Reading a Minibinder's Interface with Ribosome-Binding Factor A

The target is ribosome-binding factor A from Syntrophobacterales: MGGQRTERVADLIQKEVAYIIQRKVRDPRLVGITITAVRMSRDLKRATVFYCDTLGRHERSDIDAAFAKARTFIRRELAERVYLRYLPDLSFVYDDSFDYGEKIDLLLRKIHGNG

The starting binder, 79 residues long: SEEEEDALDAFLDERLVSTIREIQDQIDYHSDLAEAGIDPEVNRELARQYKEKHAEMQARLERLRERVRRRKEERRRRQ

Predicted starting complex, target first:
């Protein structure tokens, strides 16, 4: 039962944060970044925002620095767009799930040898 | 283990679906800006780059889902 509310809030946060990054944040280091998922804490006080560099334009450290610089602005913009009892703290984390899939493919090739 | 493989496949499917949707939103946004005459060269090129990524991610999702189908069929034949 509580899982449905956290999922709905996560979906809302994902949509709104993606919009804010695309239209409100004017940092060129965030051009080409895709928000791939949001995970909420059970108490809804923390949101982990997963991102990937879809267009591959920037070093990860530059992207992380851009998010760190923009975090307070993004959180404030989010407050204007959503109505929540507590506005969650935002953490921006690189989504390595696609890199992980590439590693699995390489491991499978190594196990099968030349086959 | 089979349970770990299934969990990984479900996780990747969910993440690919979410990413494909976000890439489509980017395509629509930049295409709309270009159509409106707002920096049309820049926005058309961005839309093109996102379309290439969209196709790549769709192919990955299709391959994942085919692998999952084959594995499930194989398991049912053994049961």

The site spans a target strand from Ile33 to Ala37, a loop carrying Thr54, Leu55 and Arg57, and helices bearing Gln14, Gln22 and Phe98. Two binder helices lie against it. Nothing here is measured: every structure and effect is a computed prediction. Each candidate is compared with the baseline, the best design so far.

What does L8R/H30Y do to the predicted strength of the complex? It strengthens it. Neither original first-helix residue makes steady contact. Now the binder's Arg8 lies against target Tyr100 and hydrogen-bonds to it, while Tyr30 grazes target Gln22. Arginine's reach and polar tip plausibly help, though the substitutions cannot be separated. This becomes the baseline.

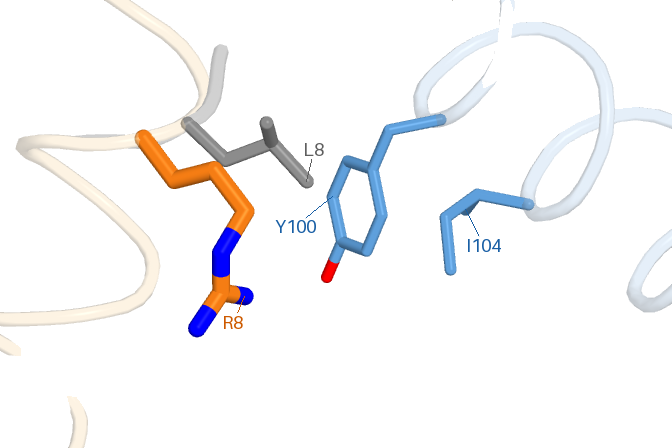
L8R near target Tyr100 and Ile104, with the old side chain gray, the new one orange and target residues blue. Here and below, any dashes link polar atoms that lie close in one sampled model; a bond that most other predictions lack is treated as absent in the text.

Is the effect of S18A/Y30G on predicted affinity positive, negative, or null? Strongly negative, with no reliable placement of the binder. Alanine lacks the hydroxyl that bonds binder Ser18 to target Gln14 and the Thr36 backbone, and glycine may loosen the helix.

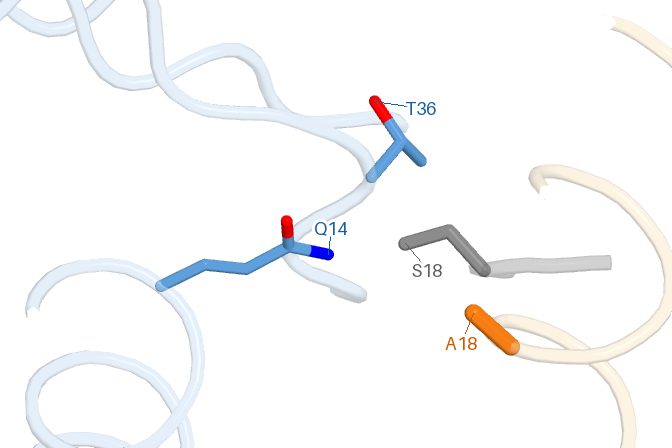
S18A near target Gln14 and Thr36.

How would I23N/R67F change the binder's engagement with the target? It weakens modelled engagement. Binder position 23 trades packing on target Thr54 for a hydrogen bond to Thr34. On the second helix, Phe67 meets target Ile104 and Leu108 but forfeits arginine's salt bridge to Asp105. The new contacts apparently fail to repay the old.

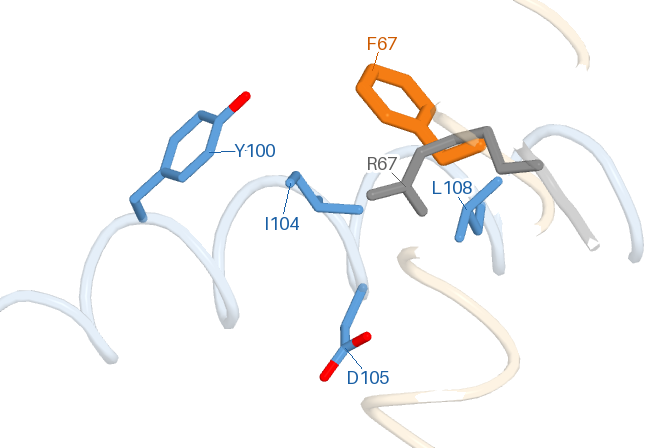
R67F near target Tyr100, Ile104, Asp105 and Leu108.

Suppose we claim that S18Q/Q49M would impair recognition. True? True, and severely: the prediction settles on no convincing complex. Glutamine may be too long for serine's bonds at binder position 18, and methionine cannot reproduce the hydrogen bond from Gln49, on the second helix, to target Arg57.

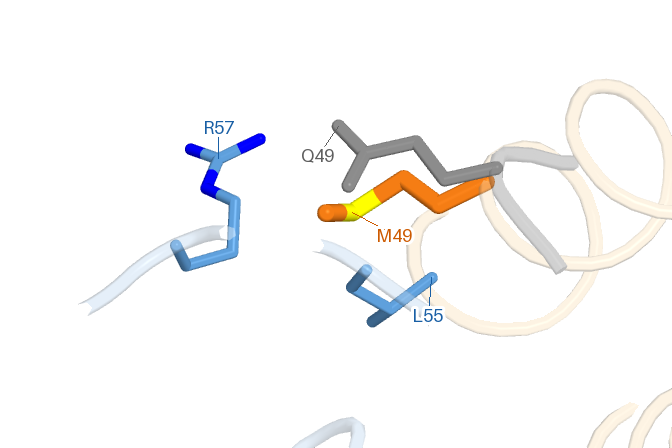
Q49M near target Leu55 and Arg57.

What does F11N/Q49Y do to the complex? It greatly weakens it in the model, leaving the binder's position uncertain. Binder Phe11 only brushes target Ser97, while Gln49 contacts Leu55 and Arg57. A bulky tyrosine might fit that loop poorly, or asparagine might destabilize the first helix.

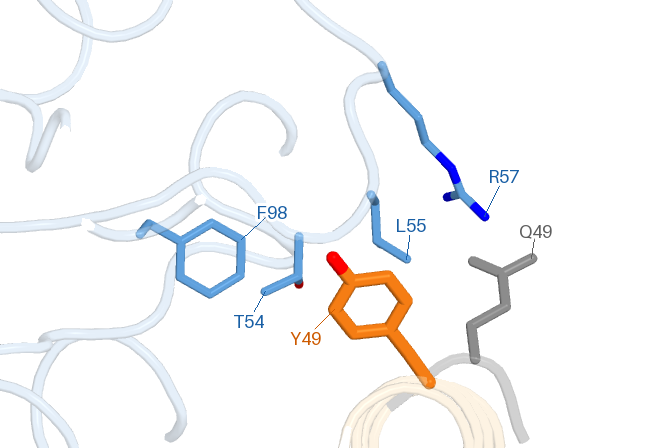
Q49Y near target Thr54, Leu55, Arg57 and Phe98.

Is Y29D/Y50S positive, negative, or null for affinity? Sharply negative by prediction, with no dependable binding mode. Binder Tyr29 rests on target Gln22 and Arg23, while Tyr50 covers Gly32, Thr54 and Leu55. Two short polar replacements probably surrender too much packing surface.

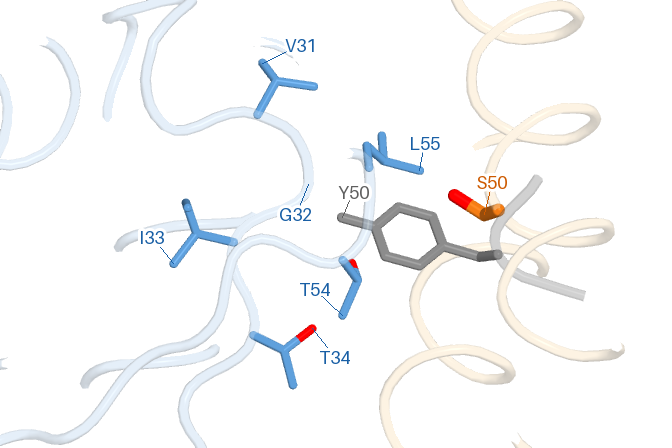
Y50S near target Gly32, Thr54 and Leu55.

How would Q26H/R60Q change engagement? It is predicted to weaken it. Binder His26 keeps the hydrogen bond to target Ile33's backbone and exchanges one to Thr34 for one to Gln22. Binder Arg60 packs on target Phe98 and bonds to its backbone, whereas the shorter Gln60 only skims it, perhaps the costlier change.

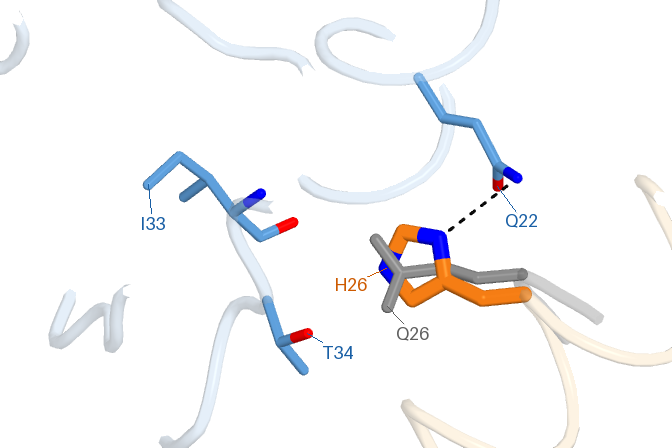
Q26H near target Gln22, Ile33 and Thr34.

Would L12Y/S18I impair recognition? No, predicted recognition improves. Where binder Leu12 meets only target Phe98, the broader tyrosine also covers Ser97 and Gly101. Ile18 replaces serine's hydrogen bonds with packing against target Gln14 and Thr36, so those bonds are evidently dispensable here. Both substitutions join the baseline.

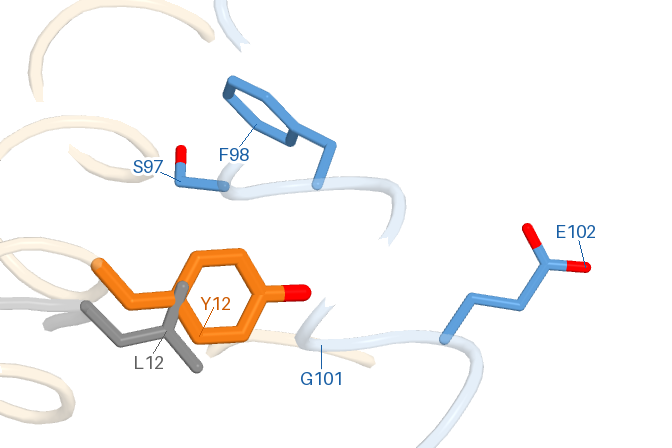
L12Y near target Ser97, Phe98, Gly101 and Glu102.

What does D25W/R60M do to the strength of the complex? It sharply reduces the computed strength, and no trustworthy arrangement emerges. Binder Asp25 has no steady contact to lose, though tryptophan adds considerable bulk. Methionine cannot supply Arg60's hydrogen bond to the backbone of target Phe98. Either could be responsible.

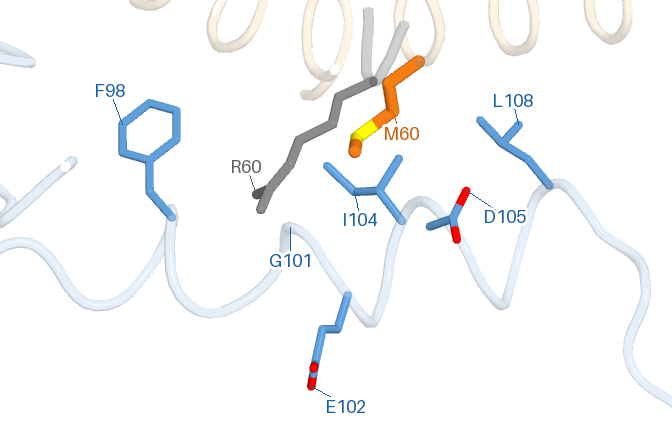
R60M near target Phe98, Gly101, Glu102 and Asp105.

Is the effect of Y50L/K53Q positive, negative, or null? Positive for predicted affinity. Binder Leu50 keeps target Leu55 but releases Thr54, which Gln53 contacts as lysine did. Binder Glu22 also gains packing and a backbone hydrogen bond at target Ile35. Perhaps the smaller leucine lets the helices settle more closely. The pair is carried forward.

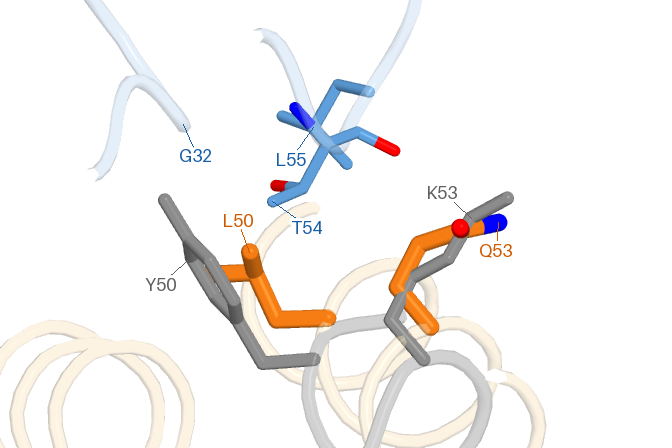
Y50L/K53Q near target Gly32, Thr54 and Leu55.

How would T19L/R67Y alter engagement? It greatly weakens it in the prediction. Binder Leu19 reaches target Cys52 but loses threonine's hydrogen bond to Thr34 and its contact with Phe98. Binder Tyr67 retains target Leu108 while giving up Ile104 and the Asp105 salt bridge. Both substitutions sacrifice a polar pairing, a likely cost.

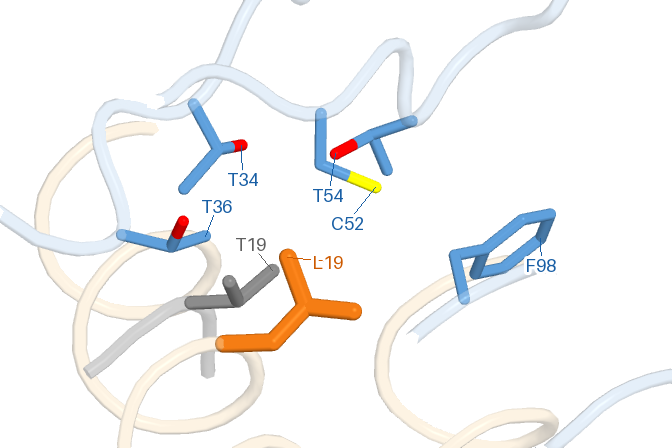
T19L near target Thr34, Cys52 and Phe98.

Someone says Y29F/L64F would impair recognition. True? True, and the predicted loss is large. Binder Phe29 still rests on target Arg23, and position 64 makes no steady contact either way, so local contacts explain little. Elsewhere, binder Tyr12 and Met57 lose packing around target Phe98, hinting at a shift of the helices.

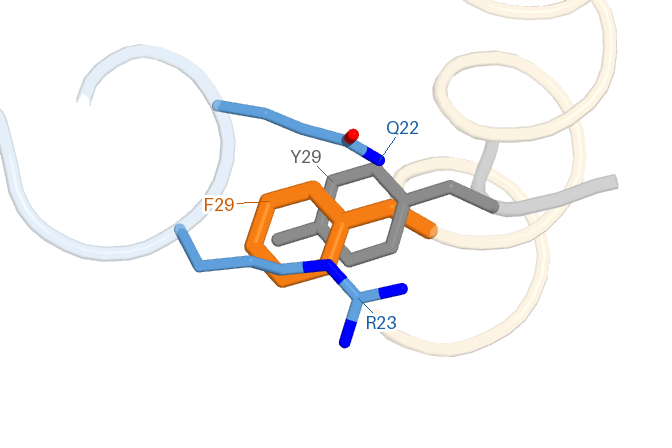
Y29F near target Gln22 and Arg23.

What does Q26T/E56R do to the complex? It markedly weakens the modelled interaction. Binder Thr26 bonds to target Gln22 but no longer to the Ile33 backbone, and binder Glu22 loses Ile35. Position 56 makes no steady contact before or after. Threonine may be too short to secure the strand, though the charge reversal could also matter.

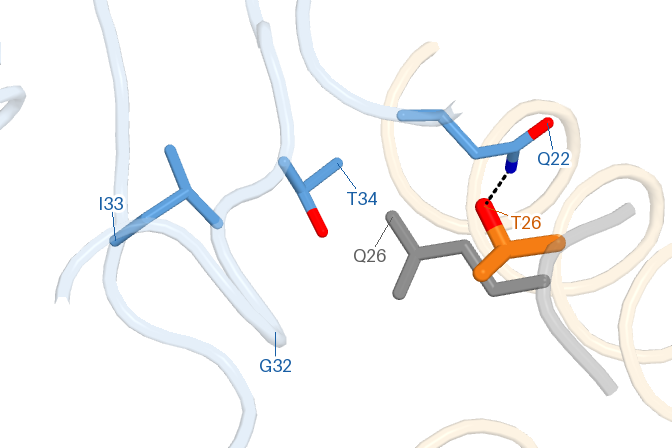
Q26T near target Gln22, Gly32, Ile33 and Thr34.

Is R8L/Q26H positive, negative, or null for affinity? Strongly negative in the calculation, which cannot place the binder with confidence. Restoring leucine removes binder Arg8's means of hydrogen-bonding to target Tyr100. Histidine replaces the glutamine that meets target Gln22 and Ile33, as in an earlier weakened candidate, so both are suspects.

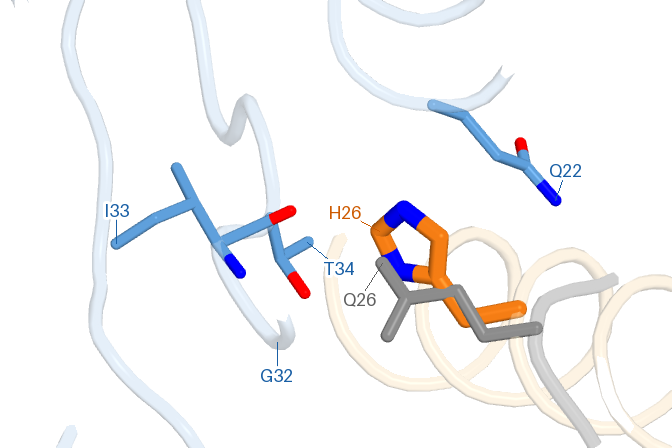
Q26H near target Gln22, Gly32, Ile33 and Thr34.

How would I18L/Y29D change engagement? Predicted engagement falls steeply, with no well-defined complex. Binder Ile18 now touches the target only lightly, while Tyr29 lies on target Arg23. Aspartate might seem a natural partner for arginine, yet both candidates containing it fare badly, suggesting that the ring's surface matters more.

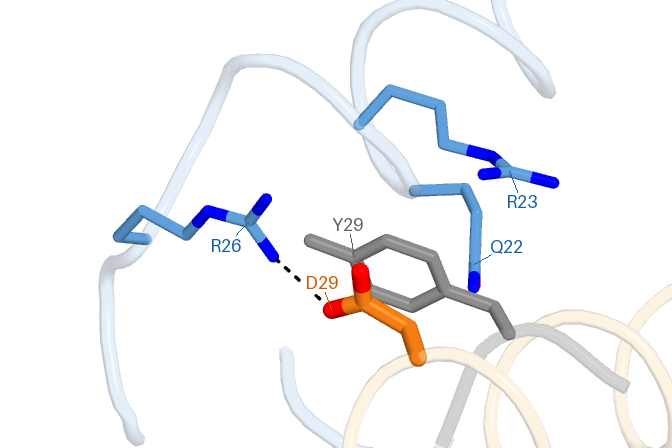
Y29D near target Gln22, Arg23 and Arg26.

Would Y29F/Q49L impair recognition? No, predicted recognition stays about steady, and the baseline stands. Binder Phe29 preserves the contact with target Arg23, and Leu49 packs against Arg57 instead of hydrogen-bonding to it. That bond appears replaceable, and the earlier Y29F/L64F loss may owe more to Phe64.

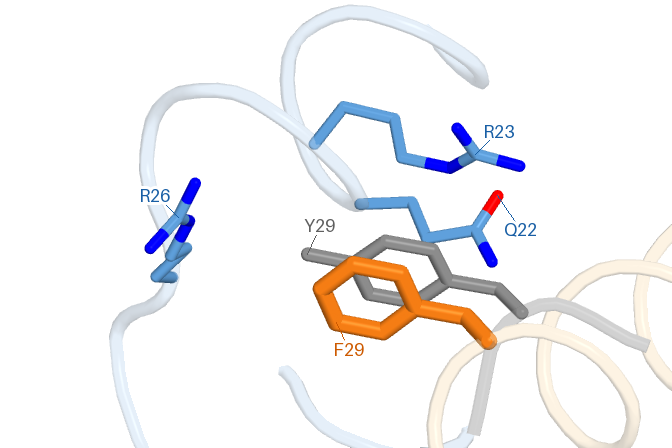
Y29F near target Gln22, Arg23 and Arg26.

What does R15N/M57I do to the strength of the complex? It lowers the predicted strength considerably. Binder Asn15 keeps target Thr36 and Phe98 and hydrogen-bonds to Asp95 and Ser97, but the salt bridge to Asp95 is gone. Binder Ile57 meets Phe98 as methionine did. The lost charge pair is the likelier cause, though it is not isolated.

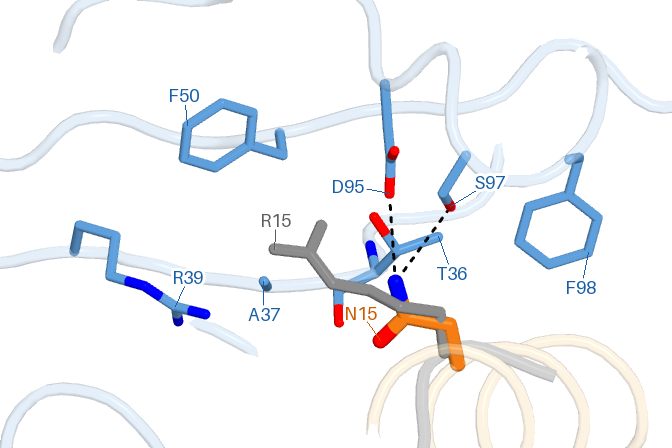
R15N near target Thr36, Asp95, Ser97 and Phe98.

Is the effect of T19L/Y29F positive, negative, or null? Strongly negative for computed affinity. Binder Phe29 packs on target Gln22 and Arg23, and Leu19 on Thr34, Cys52 and Phe98. As with T19L/R67Y, however, position 19 loses its hydrogen bond to target Thr34, and binder Glu22 its bond to Gln14. Since Phe29 is tolerated alongside Leu49, suspicion falls on Leu19.

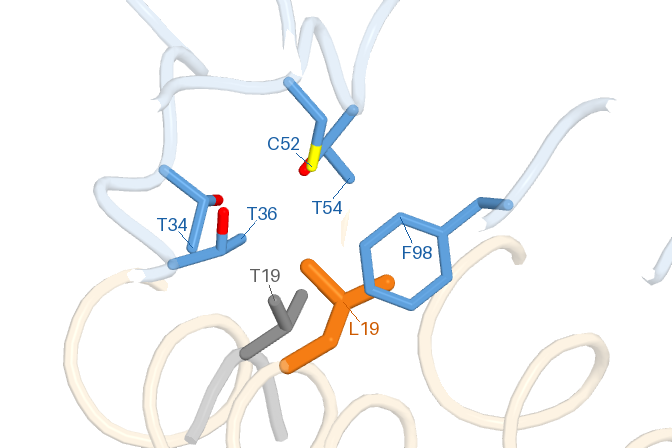
T19L near target Thr34, Thr36, Cys52 and Phe98.

The best design therefore carries L8R/L12Y/S18I/H30Y/Y50L/K53Q. It is predicted to bind far better than the start, with a confidently modelled interface.

Its sequence: SEEEEDARDAFYDERLVITIREIQDQIDYYSDLAEAGIDPEVNRELARQLKEQHAEMQARLERLRERVRRRKEERRRRQ

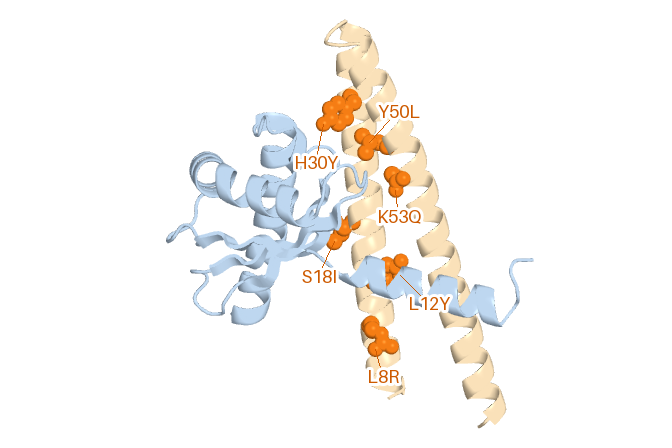
The whole final complex, with the target pale blue, the binder pale orange and side chains that differ from the start as orange spheres.

So what does this target want? The predictions favor a binder that surrounds target Phe98 with Tyr12, Leu16 and Met57, and reaches target Tyr100 with Arg8. They favor arginines facing the target's acids: binder Arg15 with Asp95, Arg60 with Glu102, and Arg63 and Arg67 with Asp105.

Along the target strand, they favor hydrogen bonders of the right length: binder Thr19 for Thr34, and Glu22 and Gln26 for the Ile35 and Ile33 backbones. An aromatic ring at binder position 29 suits target Arg23, while binder Ile23, Leu50 and Gln53 cover target Thr54 and Leu55. Binder position 18 can take isoleucine, and 49 glutamine or leucine.

The predictions disfavor removing the binder's arginines at 8, 15, 60 or 67, putting leucine at 19 or aspartate at 29, and replacing Gln26 with histidine or threonine. Because every substitution comes paired with another, each of these preferences remains an inference.